Biochemist: The target is a bacterial acetyltransferase: MLVADRDGAIVGYVCYGPTPMTEGTYDLYWIASDPQVRGQGVGASLVSGMEGDLRRQKARIIRVETSATEAYGPTRGFYASMKYNEEARIRDFYKVGDDLIILTKRV

The starting binder is a nanobody, numbered sequentially along its chain: QVQLQESGGGLVQPGGSLRLSCIASGRTDSISAMGWFRQVPGKERTFVSGIRILSGKTYYVNSVKGRFTISRDRAKNTVYLQMNSLKPEDTAVYYCAAFIARDLALYWGQGTQVTVSS

Co-folded model of the target and the binder:
């Protein structure tokens, strides 16, 4: 896990770890920041820091699991801006009309 | 608008067990994941365990794998952390956290103290 610090206060987190039963695949569990600092690049800095750490660990694939619904639209947009791409989709996985989306970045 | 209430902390001997609970209220349909962080005085909060609400997928930091189990009761908007084989280094304040994807944000409970000592 990595944190973002602003003036001695923690304002964001990225949590990640190895994907079980794989060589070099890691899951990004979630990324979040304090709403008061949203739009200031904290999320991008956290993702970049995680990617640097995982490259040192010889990661090959970083994986993100998300939903296709409107509620997850901002999350999907953020990962697209960080060059994560849709690798797979299971239609109606959560319920009818709500797909599971797997995003990946190859490192 | 999201409110989290932890319970189940306490004092326990090494090798003992505790079960933490966290009940969510407010925007519960917007919660995509819940989990537990812990904090030792003078240090940063660190991730312990998490669960994605819809898929049930679980995550653990290596130091607690095999000892801690996170689970959820969707009907009660509650997550649990079963902590077994507790060690003195598990002593910390444990915080429940909820992730709301729409906000790209974590929301925190007030914390519950876990103390493991002889």
């Amino acid at each position: 896990m990595l944190v973002a610090d602003r003036d001695g206060a923690i304002v964001g987190y990225v949590c990640y770890g190895p994907t079980p039963m794989t060589e070099g695949t890691y899951d990004l569990y979630w990324i979040a920041s304090d709403p008061q600092v949203r739009g200031q690049g904290v999320g991008a800095s956290l993702v970049s820091g995680m990617e640097g750490d995982l490259r040192r660990q010889k990661a090959r694939i970083i994986r993100v699991e998300t939903s296709a619904t409107e509620a997850y639209g901002p999350t999907r947009g953020f990962y697209a801006s960080m060059k994560y791409n849709e690798e797979a989709r299971i239609r109606d996985f959560y319920k009818v009309g709500d797909d599971l989306i797997i995003l990946t970045k190859r490192v | 608008q999201v409110q989290l209430q932890e319970s189940g902390g306490g004092l326990v001997q090494p090798g003992g067990s505790l079960r933490l609970s966290c009940i969510a209220s407010g925007r519960t349909d917007s919660i995509s994941a819940m989990g537990w962080f812990r904090q030792v005085p003078g240090k940063e909060r660190t991730f312990v365990s998490g669960i994605r609400i819809l898929s049930g997928k679980t995550y653990y930091v290596n130091s607690v794998k095999g000892r801690f189990t996170i689970s959820r009761d969707r009907a009660k908007n509650t997550v649990y952390l079963q902590m077994n084989s507790l060690k003195p280094e598990d002593t910390a304040v444990y915080y429940c956290a909820a992730f709301i994807a729409r906000d790209l944000a974590l929301y925190w409970g007030q914390g519950t103290q876990v103390t493991v000592s002889s």

Structural biologist: Every structure and binding outcome here comes from computation rather than experiment.

Biochemist: What does L54R + F99Y do in the binder?

Structural biologist: It is predicted to improve binding, and both edits carry forward. The starting nanobody has no reliable placement on the target, so there are no old contacts to compare. Now R54 in CDR2 forms a salt bridge with target D98, lies against Y94 and hydrogen-bonds to T69. Y99 in CDR3 rests on target W30, I31 and A32 and bonds to the I31 backbone. Either edit could be responsible.

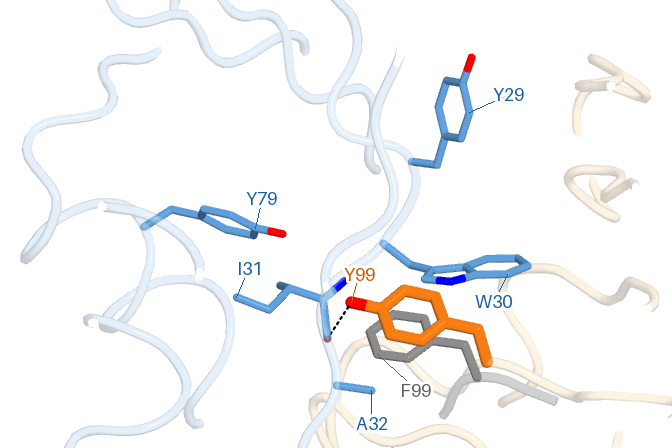
F99Y near target Y29, W30, I31, A32 and Y79, with the old side chain gray, the new one orange and target residues blue. In every panel, a dashed line is a polar contact in that particular model; the text goes by what most predictions agree on, which may be fewer bonds.

Biochemist: And A33P, in CDR1?

Structural biologist: Predicted binding is essentially unchanged, so alanine stays. Proline touches target W30 just as alanine does. Elsewhere contacts are traded, with binder R54 hydrogen-bonding to target S67 in place of T69.

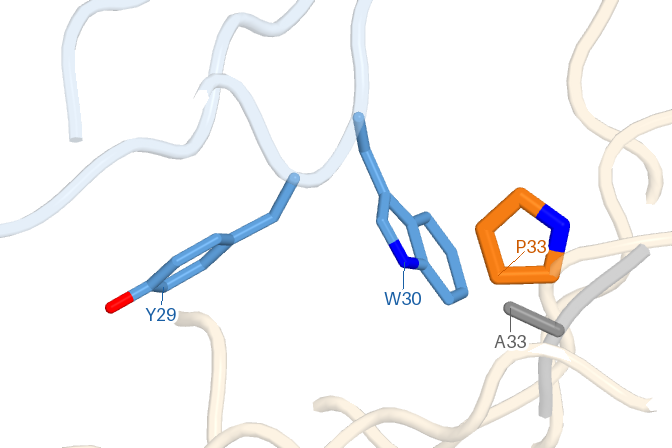
A33P beside target Y29 and W30.

Biochemist: What about A33Q + D103T?

Structural biologist: The modelled interaction gets stronger, making this the best design so far. Binder Q33 keeps the contact with target W30 and adds a hydrogen bond to the Y29 backbone, which binder R52 gives up while settling against target E65. In CDR3, T103 bonds to target R38 through its backbone, as aspartate does. Glutamine's longer polar reach may help, though the edits are not separated.

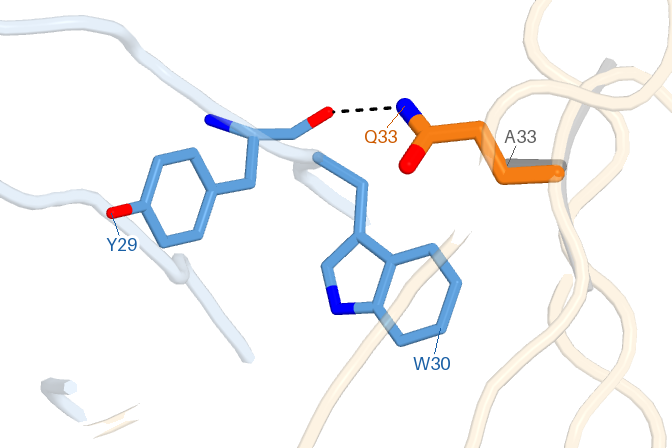
A33Q with target Y29 and W30.

Biochemist: How does L106D fare?

Structural biologist: Predicted affinity is higher, and the edit is kept. Leucine at this CDR3 position touches target Y13, W30 and A32. Aspartate lets go of W30 but stays against the other two and hydrogen-bonds to Y13. A tyrosine offers a hydroxyl as well as a ring, which may be why an acceptor suits this spot.

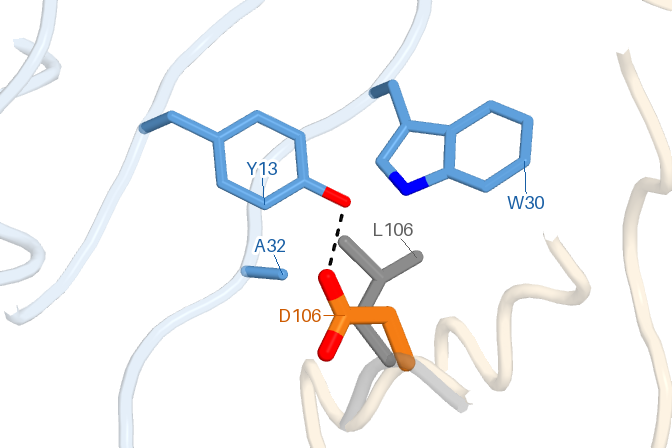
L106D among target Y13, W30 and A32.

Biochemist: What happens with R102K + A105K, both in CDR3?

Structural biologist: The pair is predicted to impair binding and is dropped. Binder R102 lies along target E70, Y72 and G73, bonds to the Y72 backbone, and holds T75 through its own backbone. Lysine keeps the charge but only brushes target T69 and P74, so charge alone seems insufficient. Binder K105 grazes target P35 and R38, adding little over alanine.

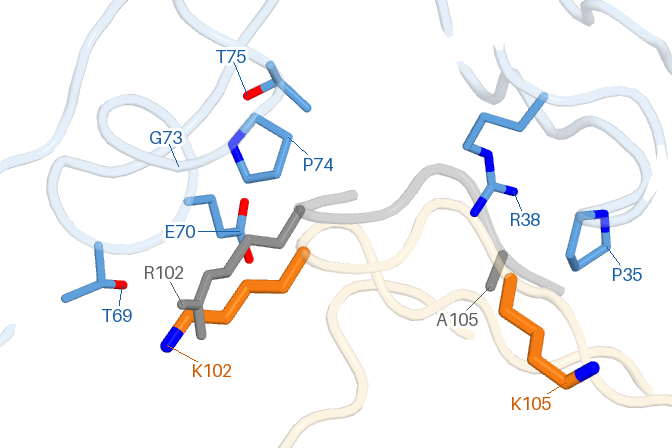
R102K + A105K with target P35, R38, T69, E70, P74 and T75.

Biochemist: And G35D + Y99G?

Structural biologist: Predicted affinity is much lower, so neither is kept. D35 in CDR1 gains hydrogen bonds to target Y13 and W30, where glycine makes scant contact. But binder G99 loses the ring that covers target W30, I31 and A32, along with the bond to I31, and the nanobody docks differently. Losing that anchor is a plausible cause, although D35 may contribute.

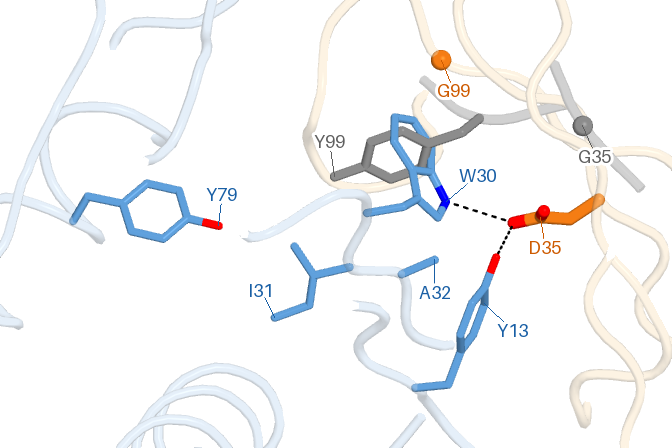
G35D + Y99G near target Y13, W30, I31, A32 and Y79.

Biochemist: What does R52P + R102A give?

Structural biologist: The modelled interaction gets far weaker, and the variant is set aside. R52 in CDR2 engages target E65 through a salt bridge and a bond to its backbone, whereas proline makes no lasting contact. Binder A102 merely skims target A71, P74 and T75, without arginine's hydrogen bonds. Both loops lose contacts at once, so the cost cannot be apportioned.

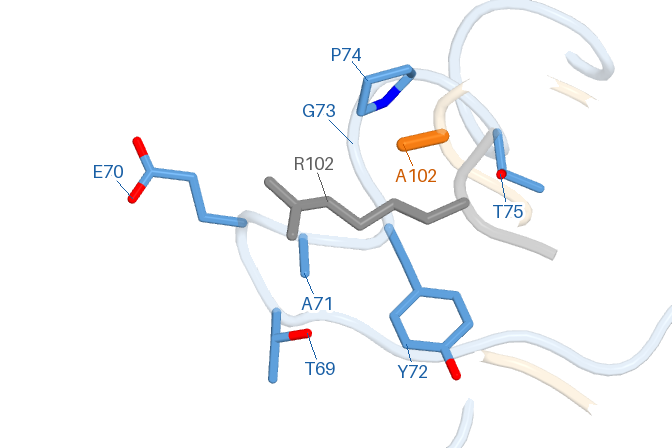
R102A beside the target stretch from T69 to T75.

Biochemist: How about R54L + R102D?

Structural biologist: Predicted binding is reduced, so both arginines stay. Binder L54 still rests against target Y94 but cannot pair with D98. Binder D102 has only glancing contact with target G73 and P74 and no bond to T75. Its negative charge may also be unwelcome near target E70.

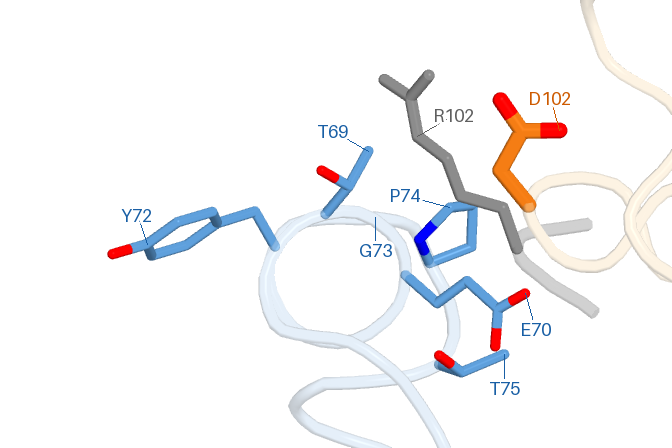
R102D with target T69, E70, Y72, G73, P74 and T75.

Biochemist: And Q33T + R54L?

Structural biologist: Predicted affinity is about the same, and the best design so far stands. Binder T33 keeps target W30 without the Y29 backbone bond, and L54 keeps target Y94 without the D98 salt bridge. Unless the edits offset each other, those polar contacts are dispensable. That points toward R102D in the previous variant's loss, and toward F99Y in the first variant's gain.

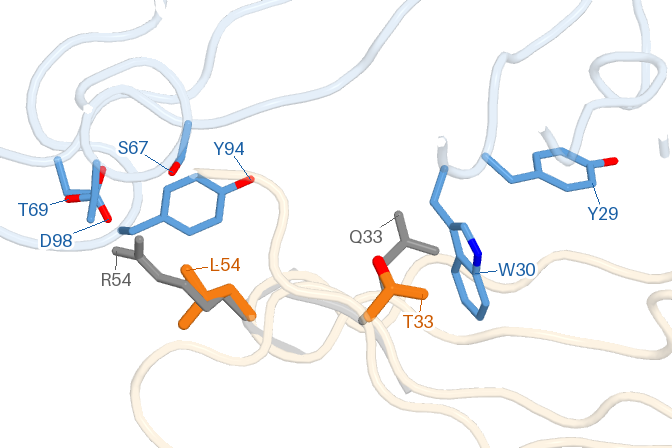
Q33T + R54L with target Y29, W30, S67, T69, Y94 and D98.

Biochemist: What does Y99F do alone?

Structural biologist: It is predicted to destabilize the complex, so tyrosine remains. Phenylalanine covers the same target residues, W30, I31 and A32, but lacks the hydroxyl that bonds to the I31 backbone. Binder R102 also loses its bond to target Y72. This isolated edit suggests that the hydroxyl matters beyond what the ring provides.

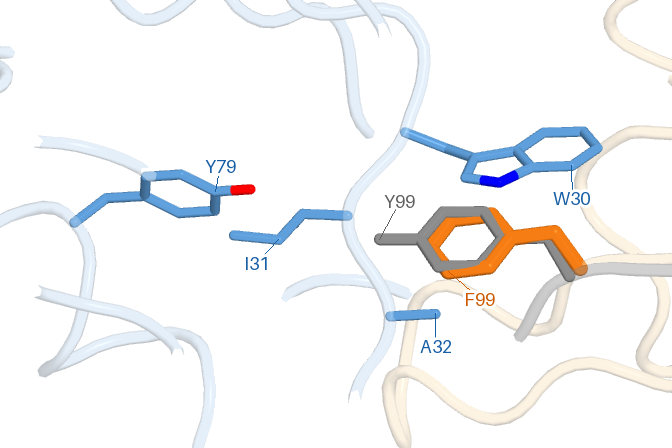
Y99F near target W30, I31, A32 and Y79.

Biochemist: What about R52T + Y59L + A105D?

Structural biologist: The modelled interaction gets weaker, and none is adopted. In CDR2, T52 abandons target E65 and bonds to Y29 through its own backbone, while L59 keeps target Y29 and swaps D27 for G17. Binder D105 turns a faint contact with target R38 into a salt bridge. However, binder R102 loses target Y72 and part of its bonding to T75. The new charge pair apparently cannot cover the losses.

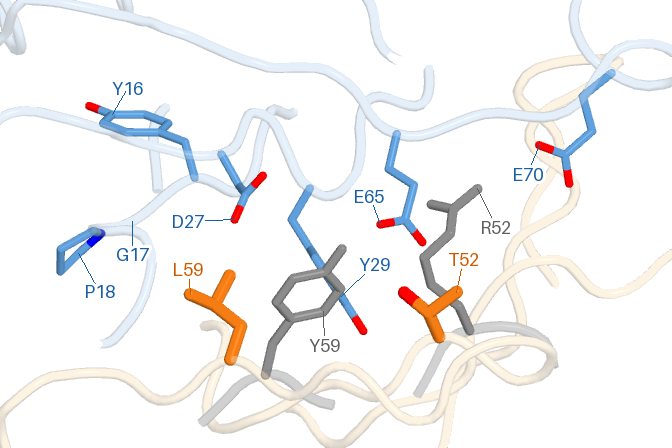
R52T + Y59L with target G17, D27, Y29, E65 and E70.

Biochemist: And A98M + Y99F + D106I, all in CDR3?

Structural biologist: Predicted binding is greatly reduced, so all are discarded. Binder A98 hardly reaches target W30, and methionine finds no stable partner. F99 again lacks the bond to target I31, while I106 lies against target W30 and A32 but loses Y13. Both changes undo features favored in single edits, suggesting that this aromatic patch wants hydrogen bonds as well as hydrophobic cover.

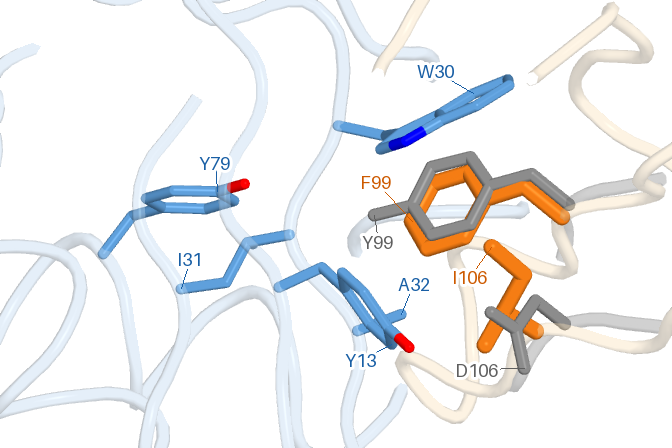
Y99F + D106I near target Y13, W30, I31, A32 and Y79.

Biochemist: How does A101Q fare?

Structural biologist: It is predicted to stabilize the complex and carries forward. Alanine at this CDR3 position touches target E70. Glutamine instead lies against target T66 and hydrogen-bonds to the E65 backbone. Its long amide side chain probably reaches a partner that a methyl group cannot, outweighing some lost bonding between binder R102 and target T75.

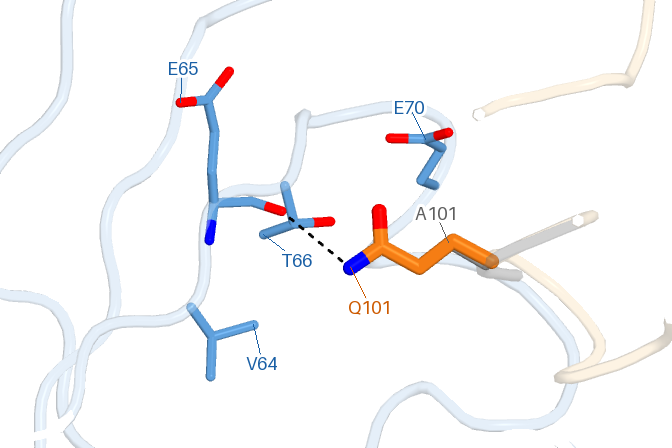
A101Q with target V64, E65, T66 and E70.

Biochemist: What happens with S32Y + R52L?

Structural biologist: Predicted affinity is far lower, and both are dropped. In CDR1, Y32 trades serine's bond to target E70 for contact with Y72 and a bond to the E65 backbone. Binder L52 still touches target E65 but loses arginine's bond to its backbone and the salt bridges to E65 and E70. Binder Q101 also loses target E65 and T66, so the tyrosine may be displacing it.

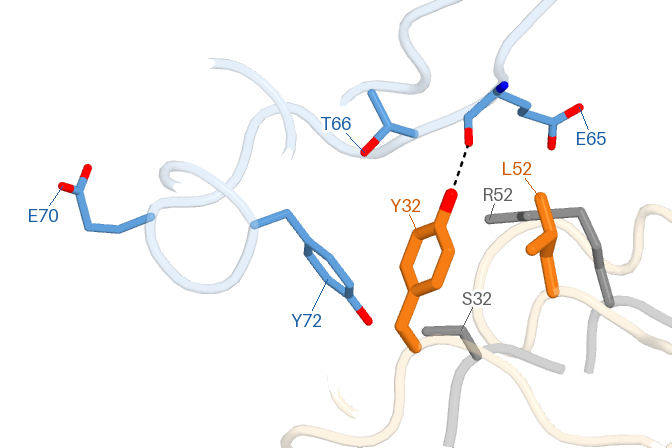
S32Y + R52L near target E65, T66, E70 and Y72.

Biochemist: And R52F + R102S + A105T?

Structural biologist: Predicted binding is improved, and this becomes the best design so far. Binder F52 rests against target E65, whose salt bridge passes to binder K57, so arginine is not essential at 52. Binder S102 touches target E70 and holds T75 through its backbone, which lysine, alanine and aspartate fail to do in their variants. Binder T105 only grazes target R38, and L104 gains contact with target F78. No single edit can take the credit.

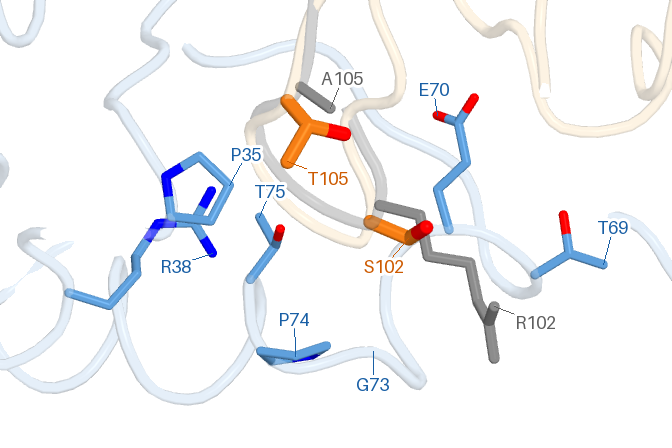
R102S + A105T with target P35, R38, E70, G73, P74 and T75.

Biochemist: What does S32D do?

Structural biologist: The modelled interaction is about as strong as before, so serine stays. Serine has only a light touch on target E70, while aspartate sits against Y72 and hydrogen-bonds to it. But binder R54 loses its bond to target S67, and S102 loses target E70 and part of its hold on T75. The gains and losses seem to cancel.

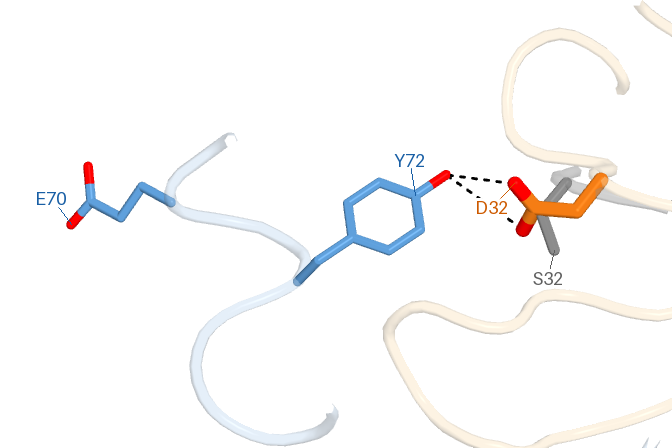
S32D beside target E70 and Y72.

Biochemist: How about K57S + T58A, in CDR2?

Structural biologist: Predicted affinity is higher, and both are kept. Binder K57 forms salt bridges with target D27 and E65 but sits close to the positive R63. Serine hydrogen-bonds to E65 without that repulsion, which may be the better trade. Binder position 58 has no persistent target contact either way, though an indirect effect remains possible.

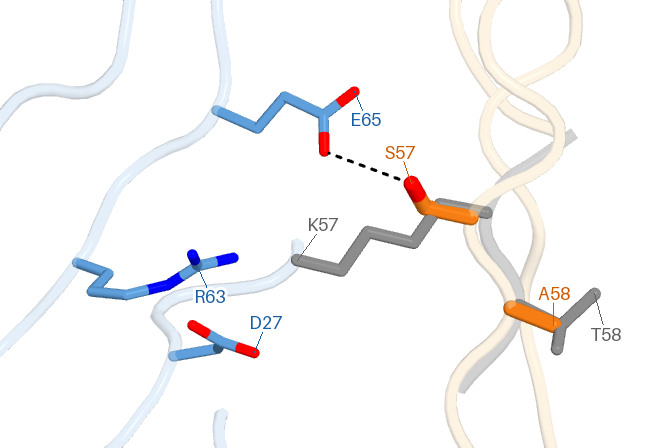
K57S + T58A near target D27, R63 and E65.

Biochemist: Which design is best overall?

Structural biologist: That one, with predicted binding greatly improved over the start and a confidently modelled interface. It carries A33Q + R52F + L54R + K57S + T58A + F99Y + A101Q + R102S + D103T + A105T + L106D.

Its sequence is: QVQLQESGGGLVQPGGSLRLSCIASGRTDSISQMGWFRQVPGKERTFVSGIFIRSGSAYYVNSVKGRFTISRDRAKNTVYLQMNSLKPEDTAVYYCAAYIQSTLTDYWGQGTQVTVSS

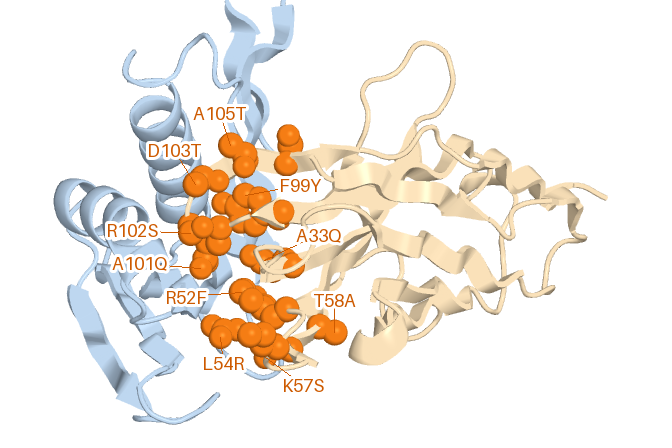
The whole final complex, with the target pale blue, the binder pale orange and side chains that differ from the start as orange spheres.

Biochemist: So what does this target want from a binder?

Structural biologist: The predictions favor covering the target's aromatic strand surface while satisfying its polar groups. The clearest evidence is in CDR3: tyrosine at 99 over target W30 and bonded to the I31 backbone, aspartate at 106 for target Y13, and glutamine at 101 for target E65 and T66. Binder framework residues F37, F47 and W108 add aromatic cover around target Y13, C15, Y29 and W30.

With less certainty, they favor a residue at 102 that keeps its backbone bonded to target T75, as serine and arginine do. Around target E65, they favor phenylalanine or arginine at binder 52 and a small, neutral hydrogen-bonding side chain at 57. Binder positions 33 and 54 appear more tolerant.

They argue against removing the hydroxyl or ring at binder 99, making 106 hydrophobic, or putting lysine, alanine or aspartate at 102, and possibly against bulk at 32. They also discourage chasing salt bridges for their own sake, since predicted affinity can fall when one is gained and rise when one is lost.